User: The target is the transcription repressor NadR from a Clostridiaceae bacterium, possibly just one domain of it: MDNGSRRIKIMEILRNRIEPISGSDLARELGVSRQVIVQDIAFLRASGESVLSTGKGYLPGELSQDGFSRVVFVRHRADEIRDELYTIVDFGGRIQDVFVIHPVYGKISAELSVRNRKDADCFLRDIHNKKTKPLLELTGAVHAHTITAESQESLDAIVEALKDRGYLSE

The starting design is an 84-residue minibinder: QEEKEELLELAKKFIDLLLSGDESKFEEQYDVFQEFYRRVTGEEPDPTPYGELSDEEKEENDKRAQLYAVIALMFIFALEEELQ

Predicted starting complex, target first:
Amino acid sequence: MDNGSRRIKIMEILRNRIEPISGSDLARELGVSRQVIVQDIAFLRASGESVLSTGKGYLPGELSQDGFSRVVFVRHRADEIRDELYTIVDFGGRIQDVFVIHPVYGKISAELSVRNRKDADCFLRDIHNKKTKPLLELTGAVHAHTITAESQESLDAIVEALKDRGYLSE
Amino acid sequence: QEEKEELLELAKKFIDLLLSGDESKFEEQYDVFQEFYRRVTGEEPDPTPYGELSDEEKEENDKRAQLYAVIALMFIFALEEELQ
Repeated sequence: MDNGSRRIKIMEILRNRIEPISGSDLARELGVSRQVIVQDIAFLRASGESVLSTGKGYLPGELSQDGFSRVVFVRHRADEIRDELYTIVDFGGRIQDVFVIHPVYGKISAELSVRNRKDADCFLRDIHNKKTKPLLELTGAVHAHTITAESQESLDAIVEALKDRGYLSE
Repeated sequence: QEEKEELLELAKKFIDLLLSGDESKFEEQYDVFQEFYRRVTGEEPDPTPYGELSDEEKEENDKRAQLYAVIALMFIFALEEELQ
């Protein structure tokens, strides 16, 4: 089962149930690891699907029609991460994820949910490592974010701000 | 230079483990995840065996593992470029 078909099946499973289903049960039903399910859920949320996480598992949420989204590809030094995140949120954006596309390993993504500077600071604190500072300095690779905002104008302003700061990757 | 090559190999092992699609292998090789956690955060991971984590703790751990997989892949990209 390819990734697209599996993700469609996940939504079918969620929508045809009354009760939550755990990531372990989804993984077992679909023949994949829990980590694959986590990645699928992150992808579905970034694509606009409403999926709720509860202590007992996943449920479909109500569909949201009030947001606009855009994928931006960025490249910057590790010491520029805070300015990148602040720029996006200050212009009214919300950062849904981070992902990398690799020719051998494919697409790997993680959910972020950064809505404001406080969320950005929490994220930065979580990746700080005094012992592996050189590793953070090596994170100049191209990566991507799915960003949402309440208007296309806000998304355009975010892209222009990232471009002006030299963070956009072609 | 030798440290960068060791980190590259660790990052590749972590990615291979995550993409294997086999949770039993993840549990058996949890030490790889814990070592990568140490390298990324500088902190000791929760010593609780993966199979003894609550469902809530497993969900939090899975989300964190996905973030570290993205970080690992960025490191693989950066290190491959430098070592050429």

Where do they meet?

Model: The binder's third helix lies across target strand residues V98, V100 and I108, while its first helix touches target Y105 and its second reaches target N129. All structures and binding outcomes here are model predictions, not measurements. Each design is built on and compared with the template, the best binder so far.

User: What does L7E/E23D/R39S do? Binder L7 rests on target L135, E23 grazes target S33, and R39 makes backbone hydrogen bonds with target N129 and T132.

Model: Predicted binding is about the same, so the template stays. The binder shifts and none of the new residues holds a steady contact, suggesting the old contacts are dispensable.

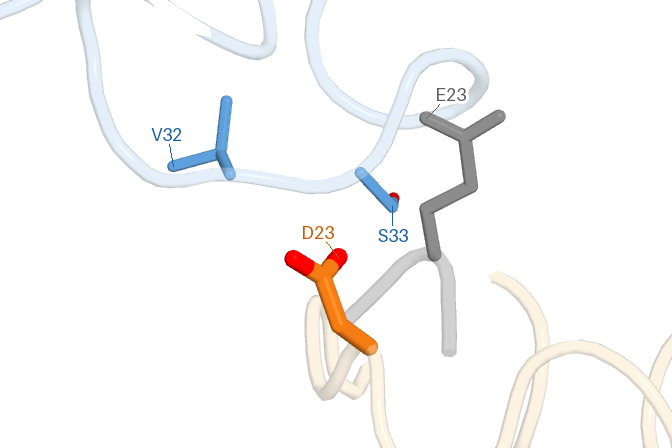
E23D near target V32 and S33, with the old binder overlaid on the new pose, the old side chain gray, the new one orange and target residues blue. The close-ups each come from a single predicted structure, whose polar contacts are dashed; the description keeps to bonds found in a majority of the models.

User: And L18V/A78R/L79I? L18 meets target Q35, while A78 and, faintly, L79 touch target L138.

Model: The predicted effect is neutral, and the swaps are dropped. R78 still lies against target L138, but V18 and I79 lose touch. New contacts from the binder's second helix may compensate as the pose moves.

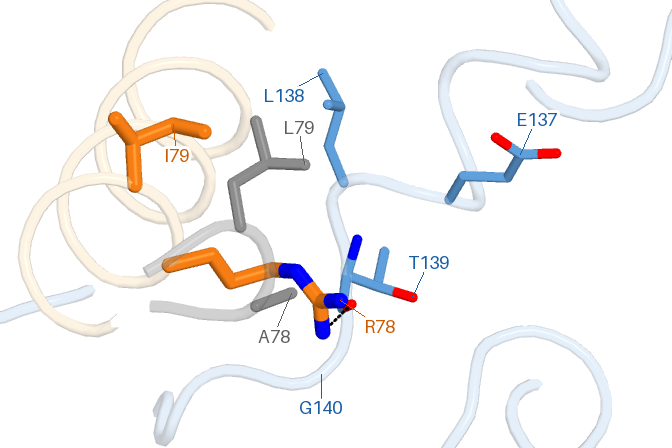
A78R and L79I beside target E137, L138 and T139.

User: L19 sits against target Y105 and I108. What happens with L19D?

Model: It is predicted to weaken binding and is discarded. No reliable pose emerges. Aspartate probably covers these side chains poorly while placing a charge against a hydrophobic surface.

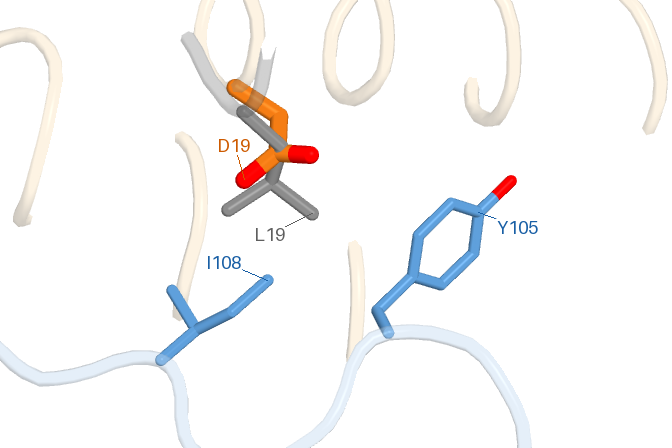
L19D with target Y105 and I108.

User: How about L73Q? The leucine nestles among target V100, H102, Y105 and I108.

Model: Computed binding hardly changes, and the template keeps leucine. In a shifted pose, glutamine leaves target Y105, retains the other neighbors and hydrogen-bonds to H102, perhaps trading some hydrophobic contact for a polar one.

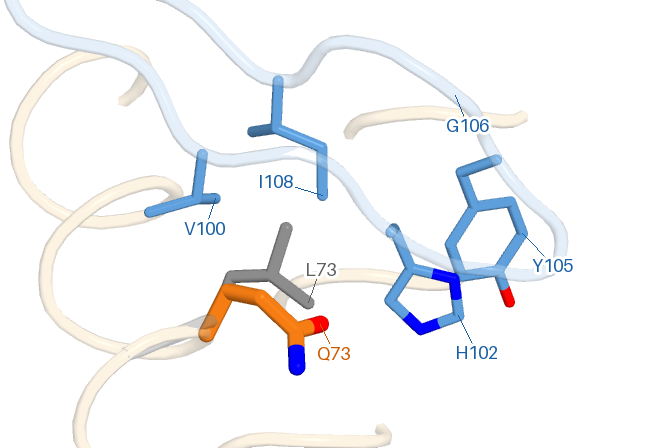
L73Q among target V100, H102, Y105 and I108.

User: What of E23T/E80I? These glutamates only brush target S33 and H102, respectively.

Model: The pair is computed to be strongly unfavorable and is set aside. There is no dependable pose, and such light contacts do not explain the loss or show which swap causes it.

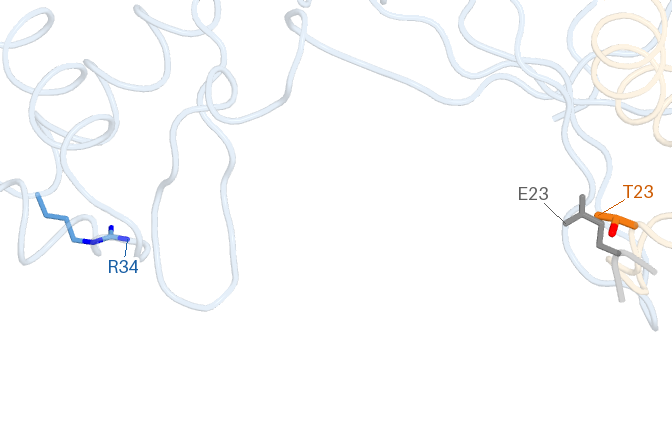
E23T near target R34.

User: A69 just reaches target I108. How does A69Q fare?

Model: Predicted binding stays level, so the template stands. The binder shifts, and glutamine only skims target A42 and I108, apparently finding little to grip.

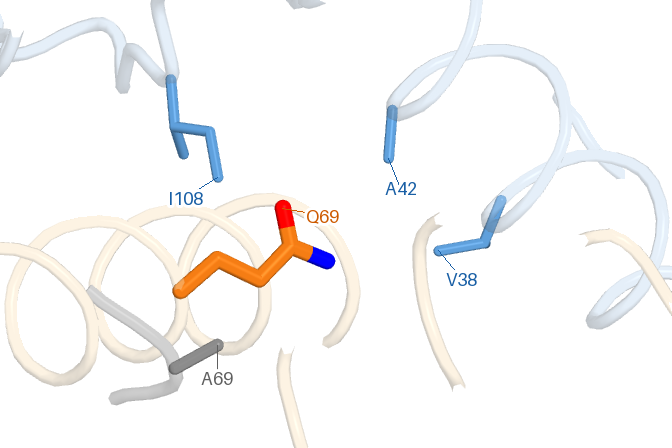
A69Q with target V38, A42 and I108.

User: Take L7M/A69V/E80D. L7 leans on target L135, while A69 and E80 lightly touch target I108 and H102.

Model: The predicted effect is strongly negative, with no trustworthy pose, and nothing is kept. Positions 7 and 69 tolerate other swaps, which casts suspicion on E80D without isolating it.

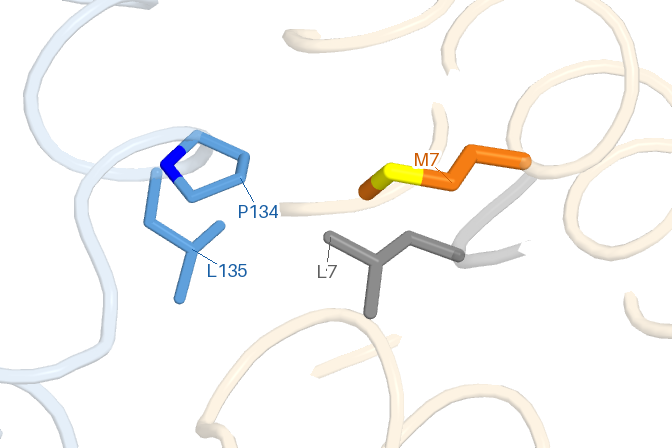
L7M beside target P134 and L135.

User: What about R38Y/L73R? R38 has a backbone hydrogen bond with target N129, and L73 fills the patch around target V100 and I108.

Model: This design is predicted to weaken binding greatly and is dropped. The model finds no convincing pose. A long, charged arginine may fit that largely hydrophobic patch badly, though R38Y could contribute.

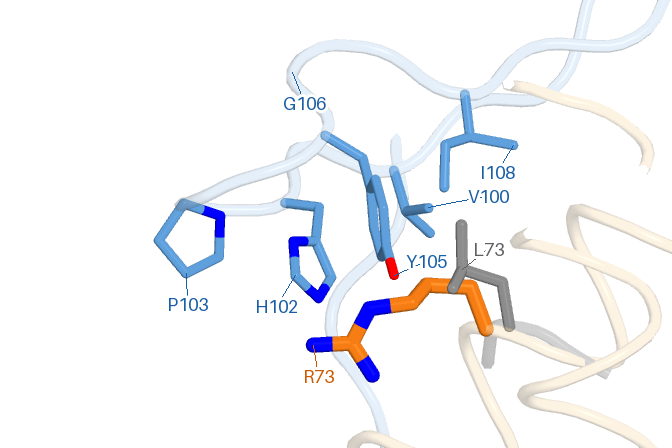
L73R among target V100, H102, Y105 and I108.

User: And K12E/F77N? K12 grazes target Y105, and F77 covers target V100, I101, H102 and P103.

Model: The pair is predicted to strengthen binding and becomes the template. E12 still only grazes target Y105, while N77 hydrogen-bonds to the backbone of target I101. An amide may suit this exposed backbone better than a ring, but neither swap can be credited alone.

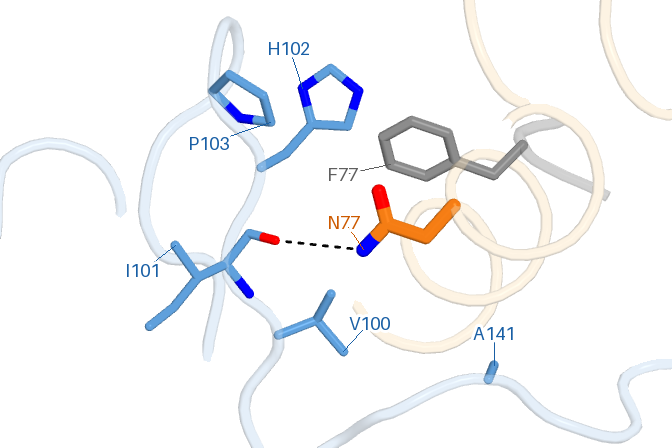
F77N beside target V100, I101, H102 and P103.

User: In this template, R39 only brushes target T132. What does R39M do?

Model: It is computed to be favorable and joins the template. Methionine makes just a glancing contact with target L135, so the contacts do not explain the gain.

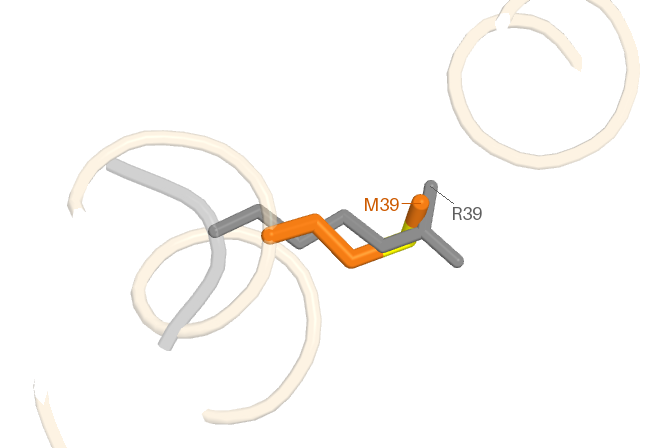
R39M with the old binder overlaid on the new pose and no target residue close enough to draw.

User: L73 still contacts target V100, H102, Y105 and I108. What about L73I?

Model: The predicted effect is negative, so leucine stays. Isoleucine keeps the same neighbors, but binder I15, V70 and F75 lose contact with target I108, F99 and L138, respectively. Branching next to the backbone may disturb how the helix seats, a problem leucine and glutamine would avoid.

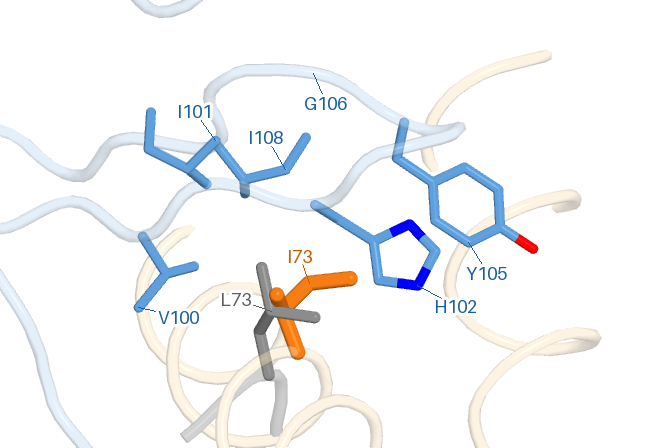
L73I among target V100, H102, Y105 and I108.

User: How does V70I go? The valine sits against target V98, F99, V100, I108, S109 and A110.

Model: It is predicted to weaken binding sharply, and valine remains. Isoleucine loses target F99 and V100, the pose shifts, and binder Q66 loses its hydrogen bond to the target S109 backbone. The pocket seems too tight for an extra methyl group.

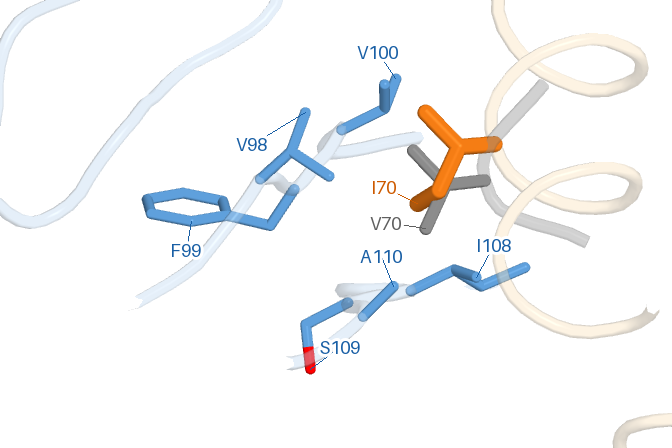
V70I against target V98, F99, V100, I108, S109 and A110.

User: Consider Q29E/E59A/E80K. Q29 and E59 have no lasting target contact, while E80 now lies against target H102 and hydrogen-bonds to it.

Model: The design is computed to be highly unfavorable, lacks a reliable pose and is discarded. Lysine cannot accept a hydrogen bond as glutamate does, which may matter. Every design replacing E80 so far does badly in the predictions, though each carries other swaps.

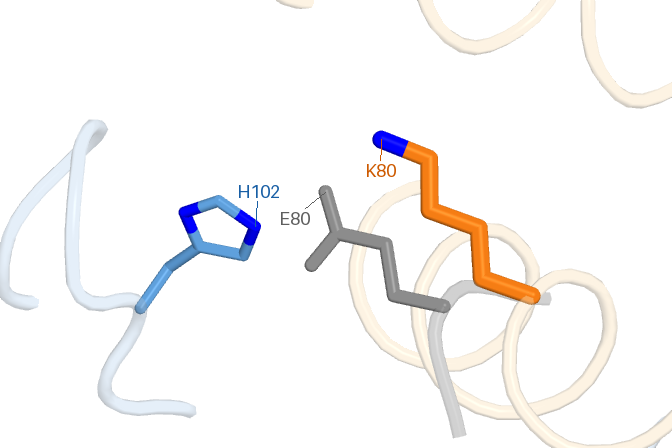
E80K beside target H102.

User: Q66 hydrogen-bonds to the backbone of target S109 and touches target A110. What comes of Q66W?

Model: Predicted binding is essentially unchanged, so glutamine stays. Tryptophan gives up the hydrogen bond and lies against target Q39, A42 and I108, plausibly making up the difference with its broad ring.

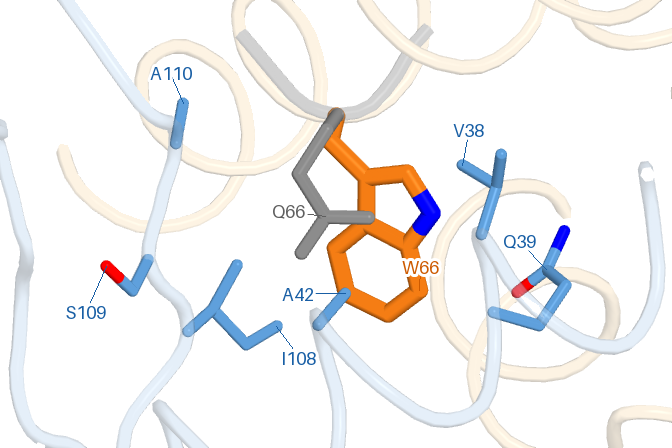
Q66W with target Q39, A42, I108, S109 and A110.

User: And L19K/M74E/E82Q? L19 rests on target Y105 and I108, M74 meets target V100, A141 and H143, and E82 has no steady partner.

Model: The predicted effect is positive, and this becomes the template. K19 keeps target I108 and hydrogen-bonds to the target Y105 backbone. E74 lies against target T139 and A141, hydrogen-bonding to the latter's backbone, while Q82 stays free. Unlike the short aspartate at 19, lysine can offer a hydrophobic stem and a hydrogen-bond donor. E74 may similarly combine packing with a polar tip, but the swaps' separate shares are unknown.

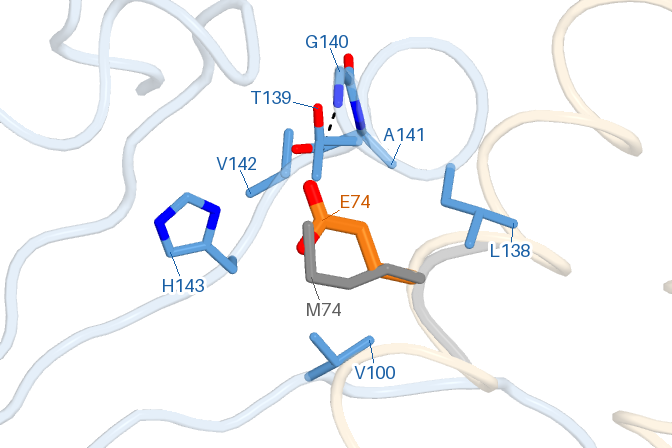
M74E with target V100, T139, A141 and H143.

User: Which design is best overall?

Model: The one carrying K12E/L19K/R39M/M74E/F77N/E82Q, which has a confidently modelled interface and is predicted to bind far better than the start: QEEKEELLELAEKFIDLLKSGDESKFEEQYDVFQEFYRMVTGEEPDPTPYGELSDEEKEENDKRAQLYAVIALEFINALEEQLQ

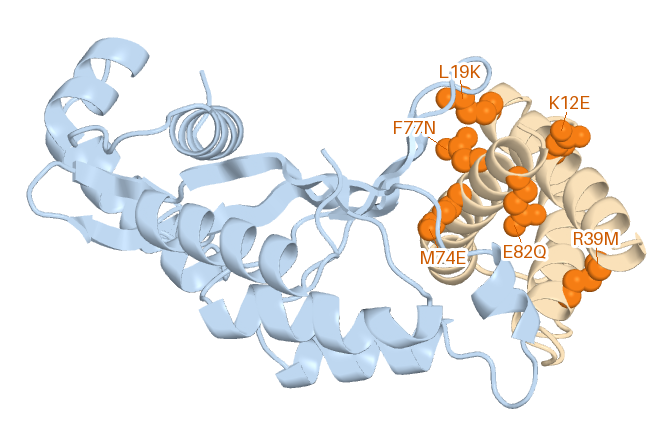
The whole final complex, with the target pale blue, the binder pale orange and side chains that differ from the start as orange spheres.

User: What does this target want from a binder?

Model: The predictions favor a closely fitted hydrophobic center. That means valine at binder position 70, against target V98 to V100 and I108 to A110, and leucine at 73, where glutamine is tolerated. Binder I15 covers target Y105 and I108, and L67 meets target F123 and I127.

Around that center, they favor polar side chains that reach the target's backbone: K19 to Y105, E74 to A141 and N77 to I101, though each arrives alongside other swaps. Q66 does likewise with target S109, but tryptophan serves about as well. Methionine is preferred to arginine at 39, for unclear reasons. Binder E80 hydrogen-bonds to target H102, while binder E43 and E81 form salt bridges with target K130 and R75, pairings that no swap probes.

The predictions argue against isoleucine at 70 or 73 and aspartate at 19 and, less certainly, against arginine at 73 or replacing E80.